Designing a minibinder for a bacterial hemerythrin domain-containing protein

The target is a bacterial hemerythrin domain-containing protein: MKRSAELRGLSEEHHHGLVAARRLRLAAEGKAPLAEAIAWFLDAWRGQIQPHFRAEEEVLLPEFARARAPDDPLIVRTLTEHVGLRRAVRDLTQALEDTPQSDLGERQRLLAGEIGRALEAHIRFEERILFPAIESALLPAASGRLADLGREPSGGPRGGRIGCGLEGRARKLP

The starting minibinder: MDEAFARAVFAVIILARYLYESEAGGIPGITREEFDRFYDRIDQAKSLEELREIEAELLRWLAARDR

Predicted complex (target, then binder):
Amino acid sequence: MKRSAELRGLSEEHHHGLVAARRLRLAAEGKAPLAEAIAWFLDAWRGQIQPHFRAEEEVLLPEFARARAPDDPLIVRTLTEHVGLRRAVRDLTQALEDTPQSDLGERQRLLAGEIGRALEAHIRFEERILFPAIESALLPAASGRLADLGREPSGGPRGGRIGCGLEGRARKLP
Amino acid sequence: MDEAFARAVFAVIILARYLYESEAGGIPGITREEFDRFYDRIDQAKSLEELREIEAELLRWLAARDR
């Protein structure tokens, strides 16, 4: 299955996420410095991973839902995993705010391990199952819009439109 | 994680996107900046009640353009 240029860009971002996830897992196992792994992950979360989730949620999945259904099991799984990861990161952030970084303990270690495992599994699901299904279903229609939304820097040449007008304008969704 | 919550998140995102696409297409809706703020609120929501409040606000925007 050939991957479109825009999904290829998202797939390339997955490498950074897998590195962050692996560092968290190793740190939770006592095989790497925990504070450094968490700091690196949180920078990646803010700067890369959340924008990646946003591109999927605002553009990619709505286009896929148009070809399939809004309640397609792959869409529901993707969104459920995104919500779960966001909650786990909020829990980690709260734990860090409650504790000086020099006092990181079992709670932060367990949360880091959970996030690392969940993020790795989520990325592999996207690469092995979700993205191939989307490529099969969409055949070239959504690629340009995804690139506009997810890749335009603030002040860049184009503030792209968010979605496909076909979905948003022609349909009521709950 | 709760599938019902995830479905609600998606539904509210799609509604916000519809209003943004309307404005970009020349039909009264919400601007890109307003969409970004709605998205951030959806992303931070912790309960179905919060999502329903966001949805209600978006539905008021939709209703207002028919006047």

All structures and binding effects here come from computation, not measurement.

1. Problem: Binder F5 rests against target V83, while binder Y20 has no steady contact. Is F5->N with Y20->R a neutral change for binding? Solution: No, it is predicted to be highly detrimental, and no reliable pose emerges. Losing the ring's hydrophobic contact is a plausible cause, though either replacement could be responsible.

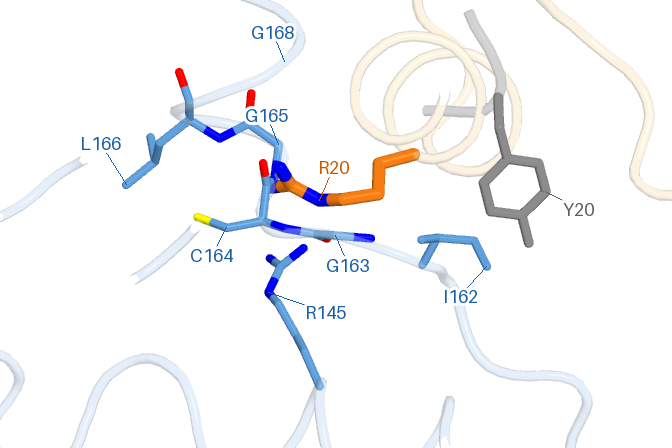
Y20->R overlaid on the earlier pose near target R145 and I162 through L166, with the old side chain gray, the new one orange and target residues blue. Each close-up shows one of several predicted models, with close polar atoms joined by dashes; a bond that most other predictions lack is treated as absent in the text.

2. Problem: Binder A11 has no steady contact, and binder R32 sits near the like charge of target R54. Do A11->Y and R32->L undermine what the starting design does well? Solution: Yes, they undermine predicted binding. The binder shifts, its Y11 only grazes target P70, and its L32 finds no partner. Any relief from charge repulsion is apparently outweighed.

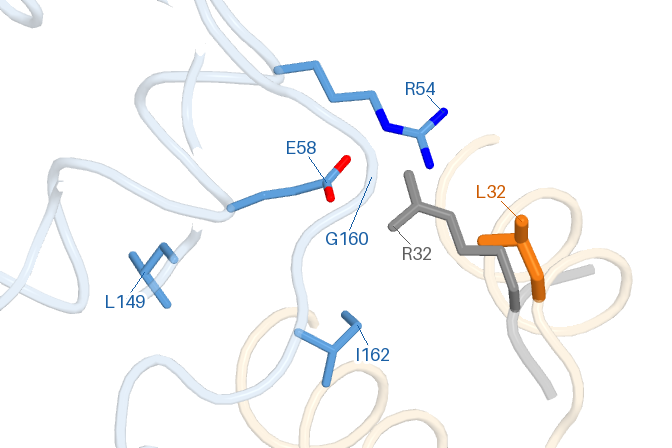
R32->L near target R54 and E58.

3. Problem: Binder R17 hydrogen-bonds to the backbone of target E58, touches target P62 and forms a salt bridge with target E63. Binder E55 has no steady contact. True or false: R17->S with E55->I would favor binding. Solution: False; the pair is expected to disfavor it. Neither new residue holds the target, and the pose shifts, trading contacts elsewhere. Serine is probably too short to do the arginine's work.

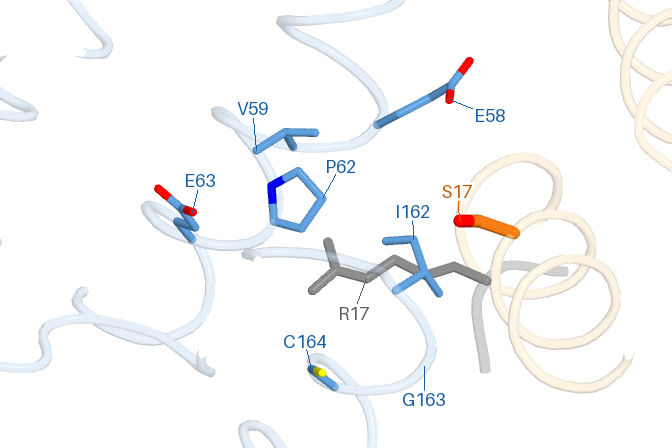
R17->S near target E58, P62 and E63.

4. Problem: Binder S22, I27 and Q44 all lack steady target contacts. How would binding shift with S22->T, I27->Y and Q44->W? Solution: It is predicted to weaken sharply. In an altered pose, binder W44 lies against target R90, while binder K46 loses its contact there. That swap hardly explains so large a drop.

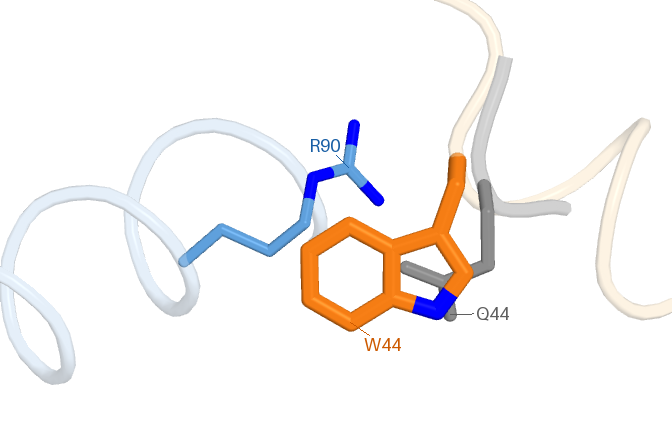
Q44->W near target R90.

5. Problem: Binder D43, on helix 2, forms a salt bridge with target R86, and K46, in the binder's next loop, lies against target R90. Plainly, do D43->Q and K46->Q help or harm? Solution: They help predicted binding, giving a new best design so far. The pose adjusts, with binder Q43 against target R86 without the salt bridge and binder Q46 just brushing target R90. Removing a positive charge beside these arginines may help, but the replacements are not tested separately.

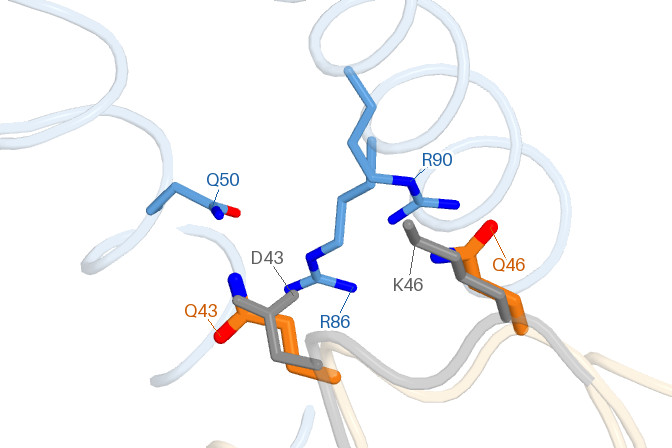
D43->Q and K46->Q near target Q50, R86 and R90.

6. Problem: Binder R7 touches target V76, binder E21 forms a salt bridge with target R66, and binder F35 leans on target E58. Which direction does binding move with R7->H, E21->W and F35->D? Solution: Steeply downward in the prediction, with no dependable pose. An aspartate beside target E58 probably brings repulsion, although all three replacements disturb existing contacts.

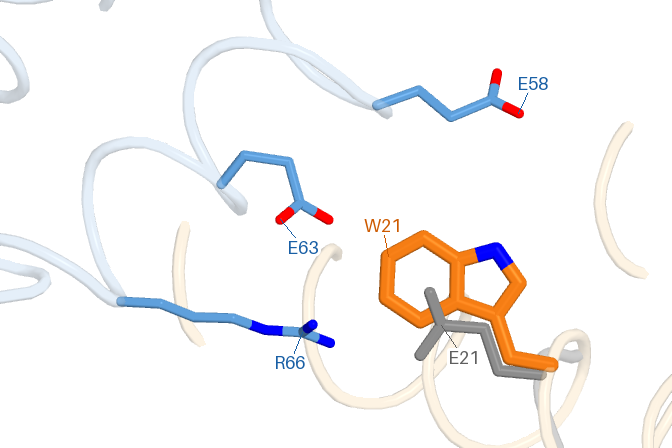
E21->W overlaid on the earlier pose near target E58, E63 and R66.

7. Problem: Binder Q43 rests on target R86, while binder L48, on helix 3, has no steady contact. Is Q43->T with L48->F a neutral change? Solution: No, it is predicted to be beneficial, and both join the best design so far. The pose moves, but binder T43 still meets target R86 and binder F48 gains no partner. The contacts leave this gain unexplained.

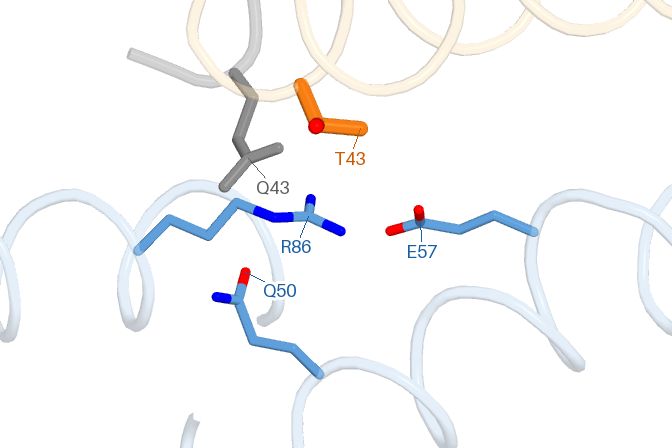
Q43->T near target Q50, E57 and R86.

8. Problem: Binder A6 nestles against target L79 and T80, and binder I14 currently has no steady contact. Do A6->N and I14->T undermine the best design so far? Solution: Yes, predicted binding suffers badly, and the binder cannot be placed with confidence. Asparagine may be too large or polar for alanine's spot, and threonine could also weaken the helix.

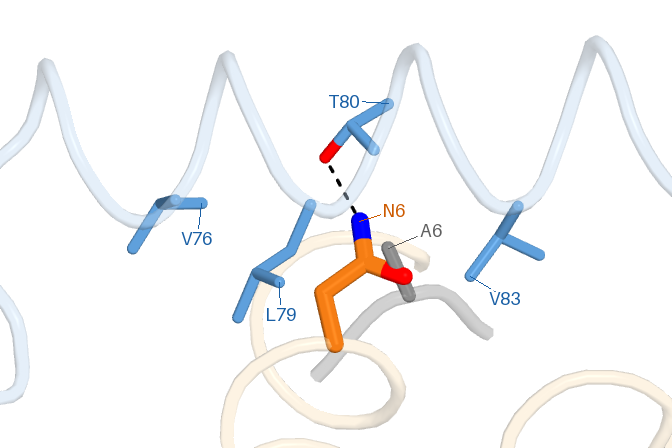
A6->N near target V76, L79, T80 and V83.

9. Problem: Binder F5 covers target V83, while binder L15 and L59 have no steady target contacts. True or false: F5->S, L15->Y and L59->I would favor binding. Solution: False; they are expected to disfavor it strongly, and no clear pose forms. As in round 1, a small polar residue displaces the ring, suggesting that it matters, though the leucine replacements might disturb the fold.

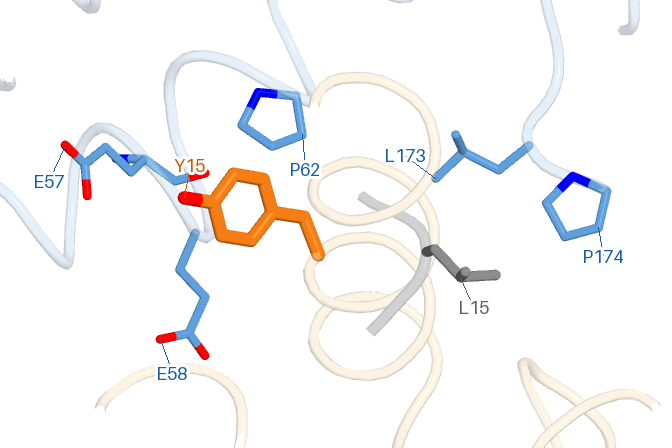
L15->Y overlaid on the earlier pose near target E57, E58 and P62.

10. Problem: Binder A6 sits against target L79 and T80, and binder I13 against target E57. How would binding shift with A6->F and I13->M? Solution: It is predicted to weaken greatly, leaving no trustworthy pose. Both a polar and a hydrophobic enlargement of binder A6 now accompany large losses, which points to limited room there.

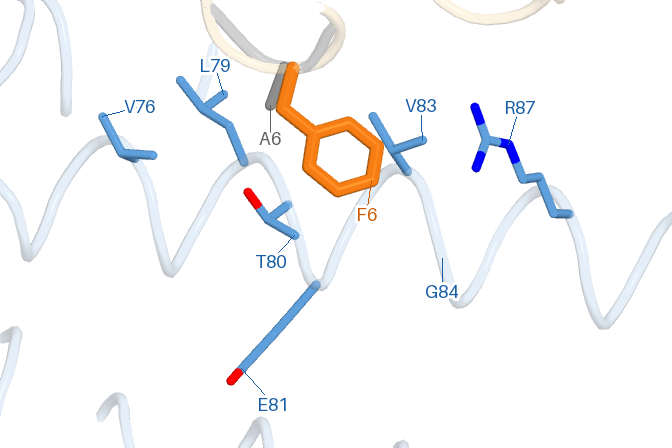
A6->F overlaid on the earlier pose near target V76, L79, T80 and V83.

11. Problem: Binder E3 touches target V76, and binder F10 sits among target L61, P62, A65, I75 and L79. Put simply, do E3->D and F10->Q help or harm? Solution: They severely harm predicted binding, and the pose becomes uncertain. The likeliest reason is that polar glutamine cannot stand in for an aromatic ring in this hydrophobic patch.

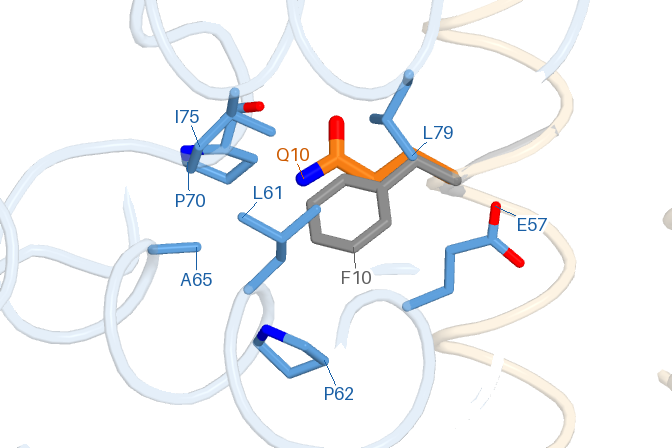
F10->Q overlaid on the earlier pose near target L61, P62, A65, I75 and L79.

12. Problem: Binder R32, still near target R54, now forms a salt bridge with target E58, and binder Q44 grazes target R90. Which way does binding move with R32->K and Q44->R? Solution: Downward, by prediction. The binder repositions, and neither new side chain keeps a steady contact. The lost salt bridge may contribute, as may the added positive charge near target R90.

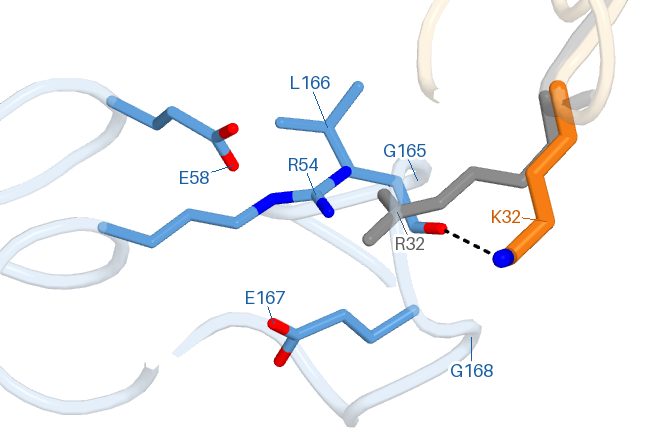
R32->K near target R54 and E58.

13. Problem: Binder D2 and D36 form salt bridges with target R87 and R54 respectively, and binder R7 lies on target V76. Are D2->E, R7->N and D36->T neutral for binding? Solution: No, they are predicted to be very detrimental, with no reliable pose. Threonine lacks the charge to pair with target R54, and asparagine may cover target V76 poorly, but the effects cannot be separated.

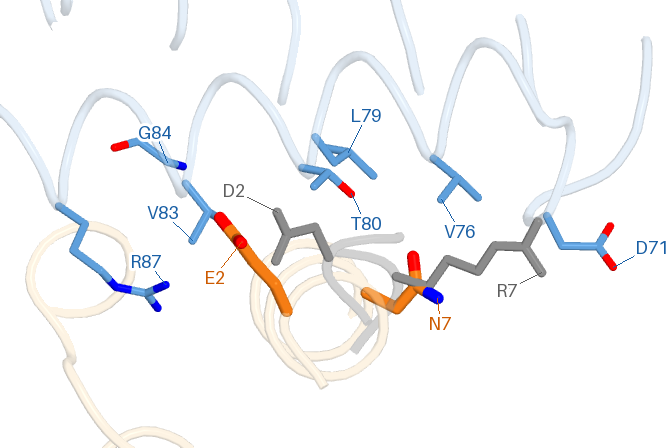
R7->N and D2->E near target D71, V76 and R87.

14. Problem: Binder Q46 now rests on target R90, while binder L62 has no steady contact. Do Q46->F and L62->F undermine the best design so far? Solution: Yes, they undermine modelled binding. In a shifted pose, binder F46 spreads across target R86, R87 and R90. The wider contact does not explain the loss, which might stem from the shift or from extra bulk in helix 3.

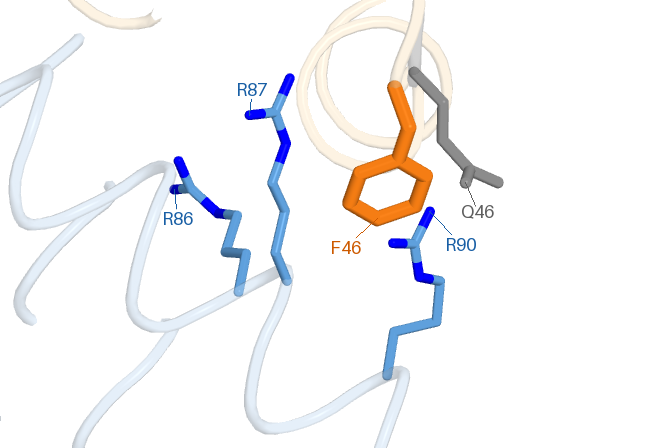
Q46->F near target R86, R87 and R90.

15. Problem: Binder R7 touches target V76, while binder Q44 skims target R90 and binder Q46 rests on it. True or false: R7->K, Q44->N and Q46->E would favor binding. Solution: False; predicted binding stays about the same, and they are not kept. Binder K7 and N44 preserve the old contacts, and binder E46 adds a salt bridge to target R90. Lysine's long chain probably substitutes for arginine's, while the new charge pair may barely repay the cost of shedding water.

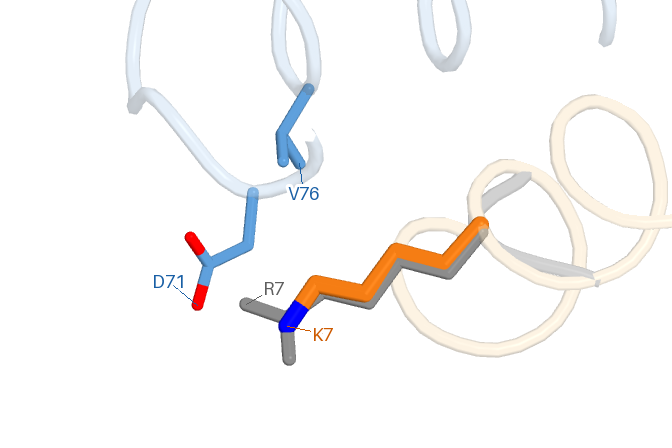
R7->K near target D71 and V76, with the old binder overlaid on the new pose.

16. Problem: Binder I13 touches target E57, binder I14 has no steady contact, and binder F35 leans on target E58. How would binding shift with I13->M, I14->L and F35->Y? Solution: It is predicted to strengthen, and all three enter the best design so far. Binder M13 stays on target E57, binder L14 reaches target P62, and binder Y35 adds a hydrogen bond to target E58. As the pose moves, binder F10 gains target P70 and binder R32 loses its salt bridge. Better packing and the new hydroxyl plausibly share the credit. Since I13->M is tolerated here, A6->F looks the likelier culprit in round 10.

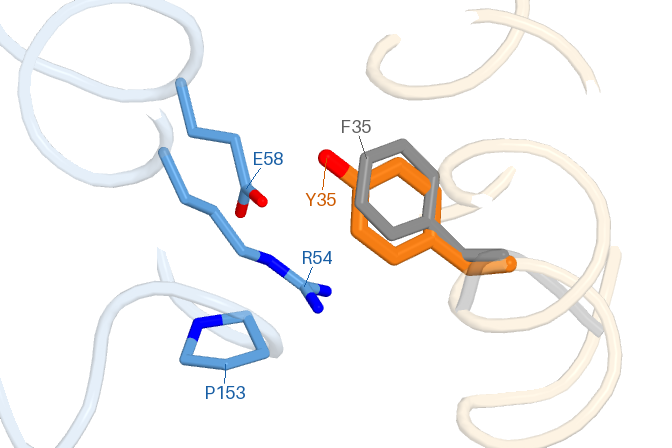
F35->Y near target R54, E58 and P153, with the old binder overlaid on the new pose.

17. Problem: Binder D2 now only brushes target T80 and R87, binder E34 has no steady contact, and binder Q44 grazes target R90. In plain terms, do D2->Y, E34->N and Q44->W help or harm? Solution: They harm predicted binding. The pose changes, with binder Y2 against target V83, G84 and R87, and a backbone hydrogen bond linking binder Q46 to target R87. Binder N34 and W44 find no partners. These contacts do not account for the loss, though removing negative charge near target R87 may play a part.

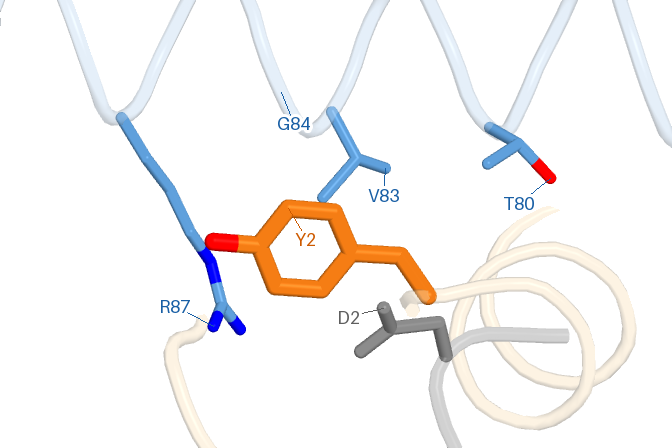
D2->Y near target T80, V83, G84 and R87.

The best design overall comes from round 16 and is predicted to bind far better than the start, with a confidently modelled interface. It carries I13->M, I14->L, F35->Y, D43->T, K46->Q and L48->F.

Its sequence: MDEAFARAVFAVMLLARYLYESEAGGIPGITREEYDRFYDRITQAQSFEELREIEAELLRWLAARDR

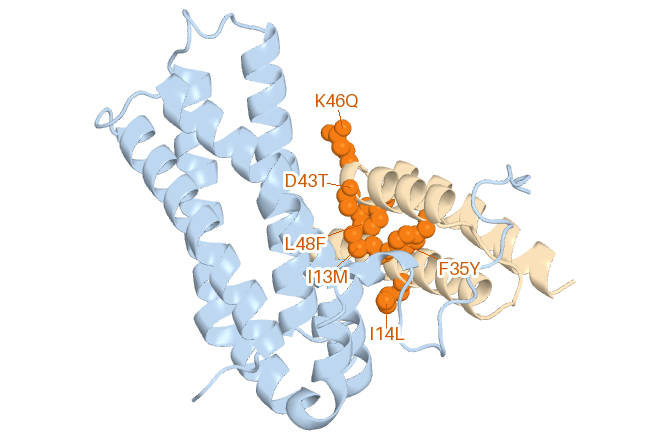
The final complex, with the target pale blue, the binder pale orange and side chains that differ from the start as orange spheres.

So what does this target want? Every round combines replacements, so lessons about single positions are inferences. On binder helix 1, the predictions favor large hydrophobic rings at F5, against target V83, and at F10, in the patch around target L61, I75 and L79. They also favor a tiny side chain at binder position 6, a long one such as arginine or lysine at 7, hydrophobic ones at 13 and 14, and an arginine at 17 to reach the backbone of target E58.

On binder helix 2 and the following loop, the favored contacts are more polar. Binder Y35 hydrogen-bonds to target E58, binder D36 pairs with target R54, and binder Y39, never varied, hydrogen-bonds to target E57 and R86. Uncharged binder T43 and Q46 suit target R86 and R90, and glutamate also appears tolerated at binder position 46.

The predictions argue against polar substitutes for binder F5 or F10, enlarging binder A6, shortening binder R17, and placing like charges beside target E58 or R90. Designs with aromatics at binder positions 2, 44 or 46 are also predicted to bind less well, even when those rings add contact.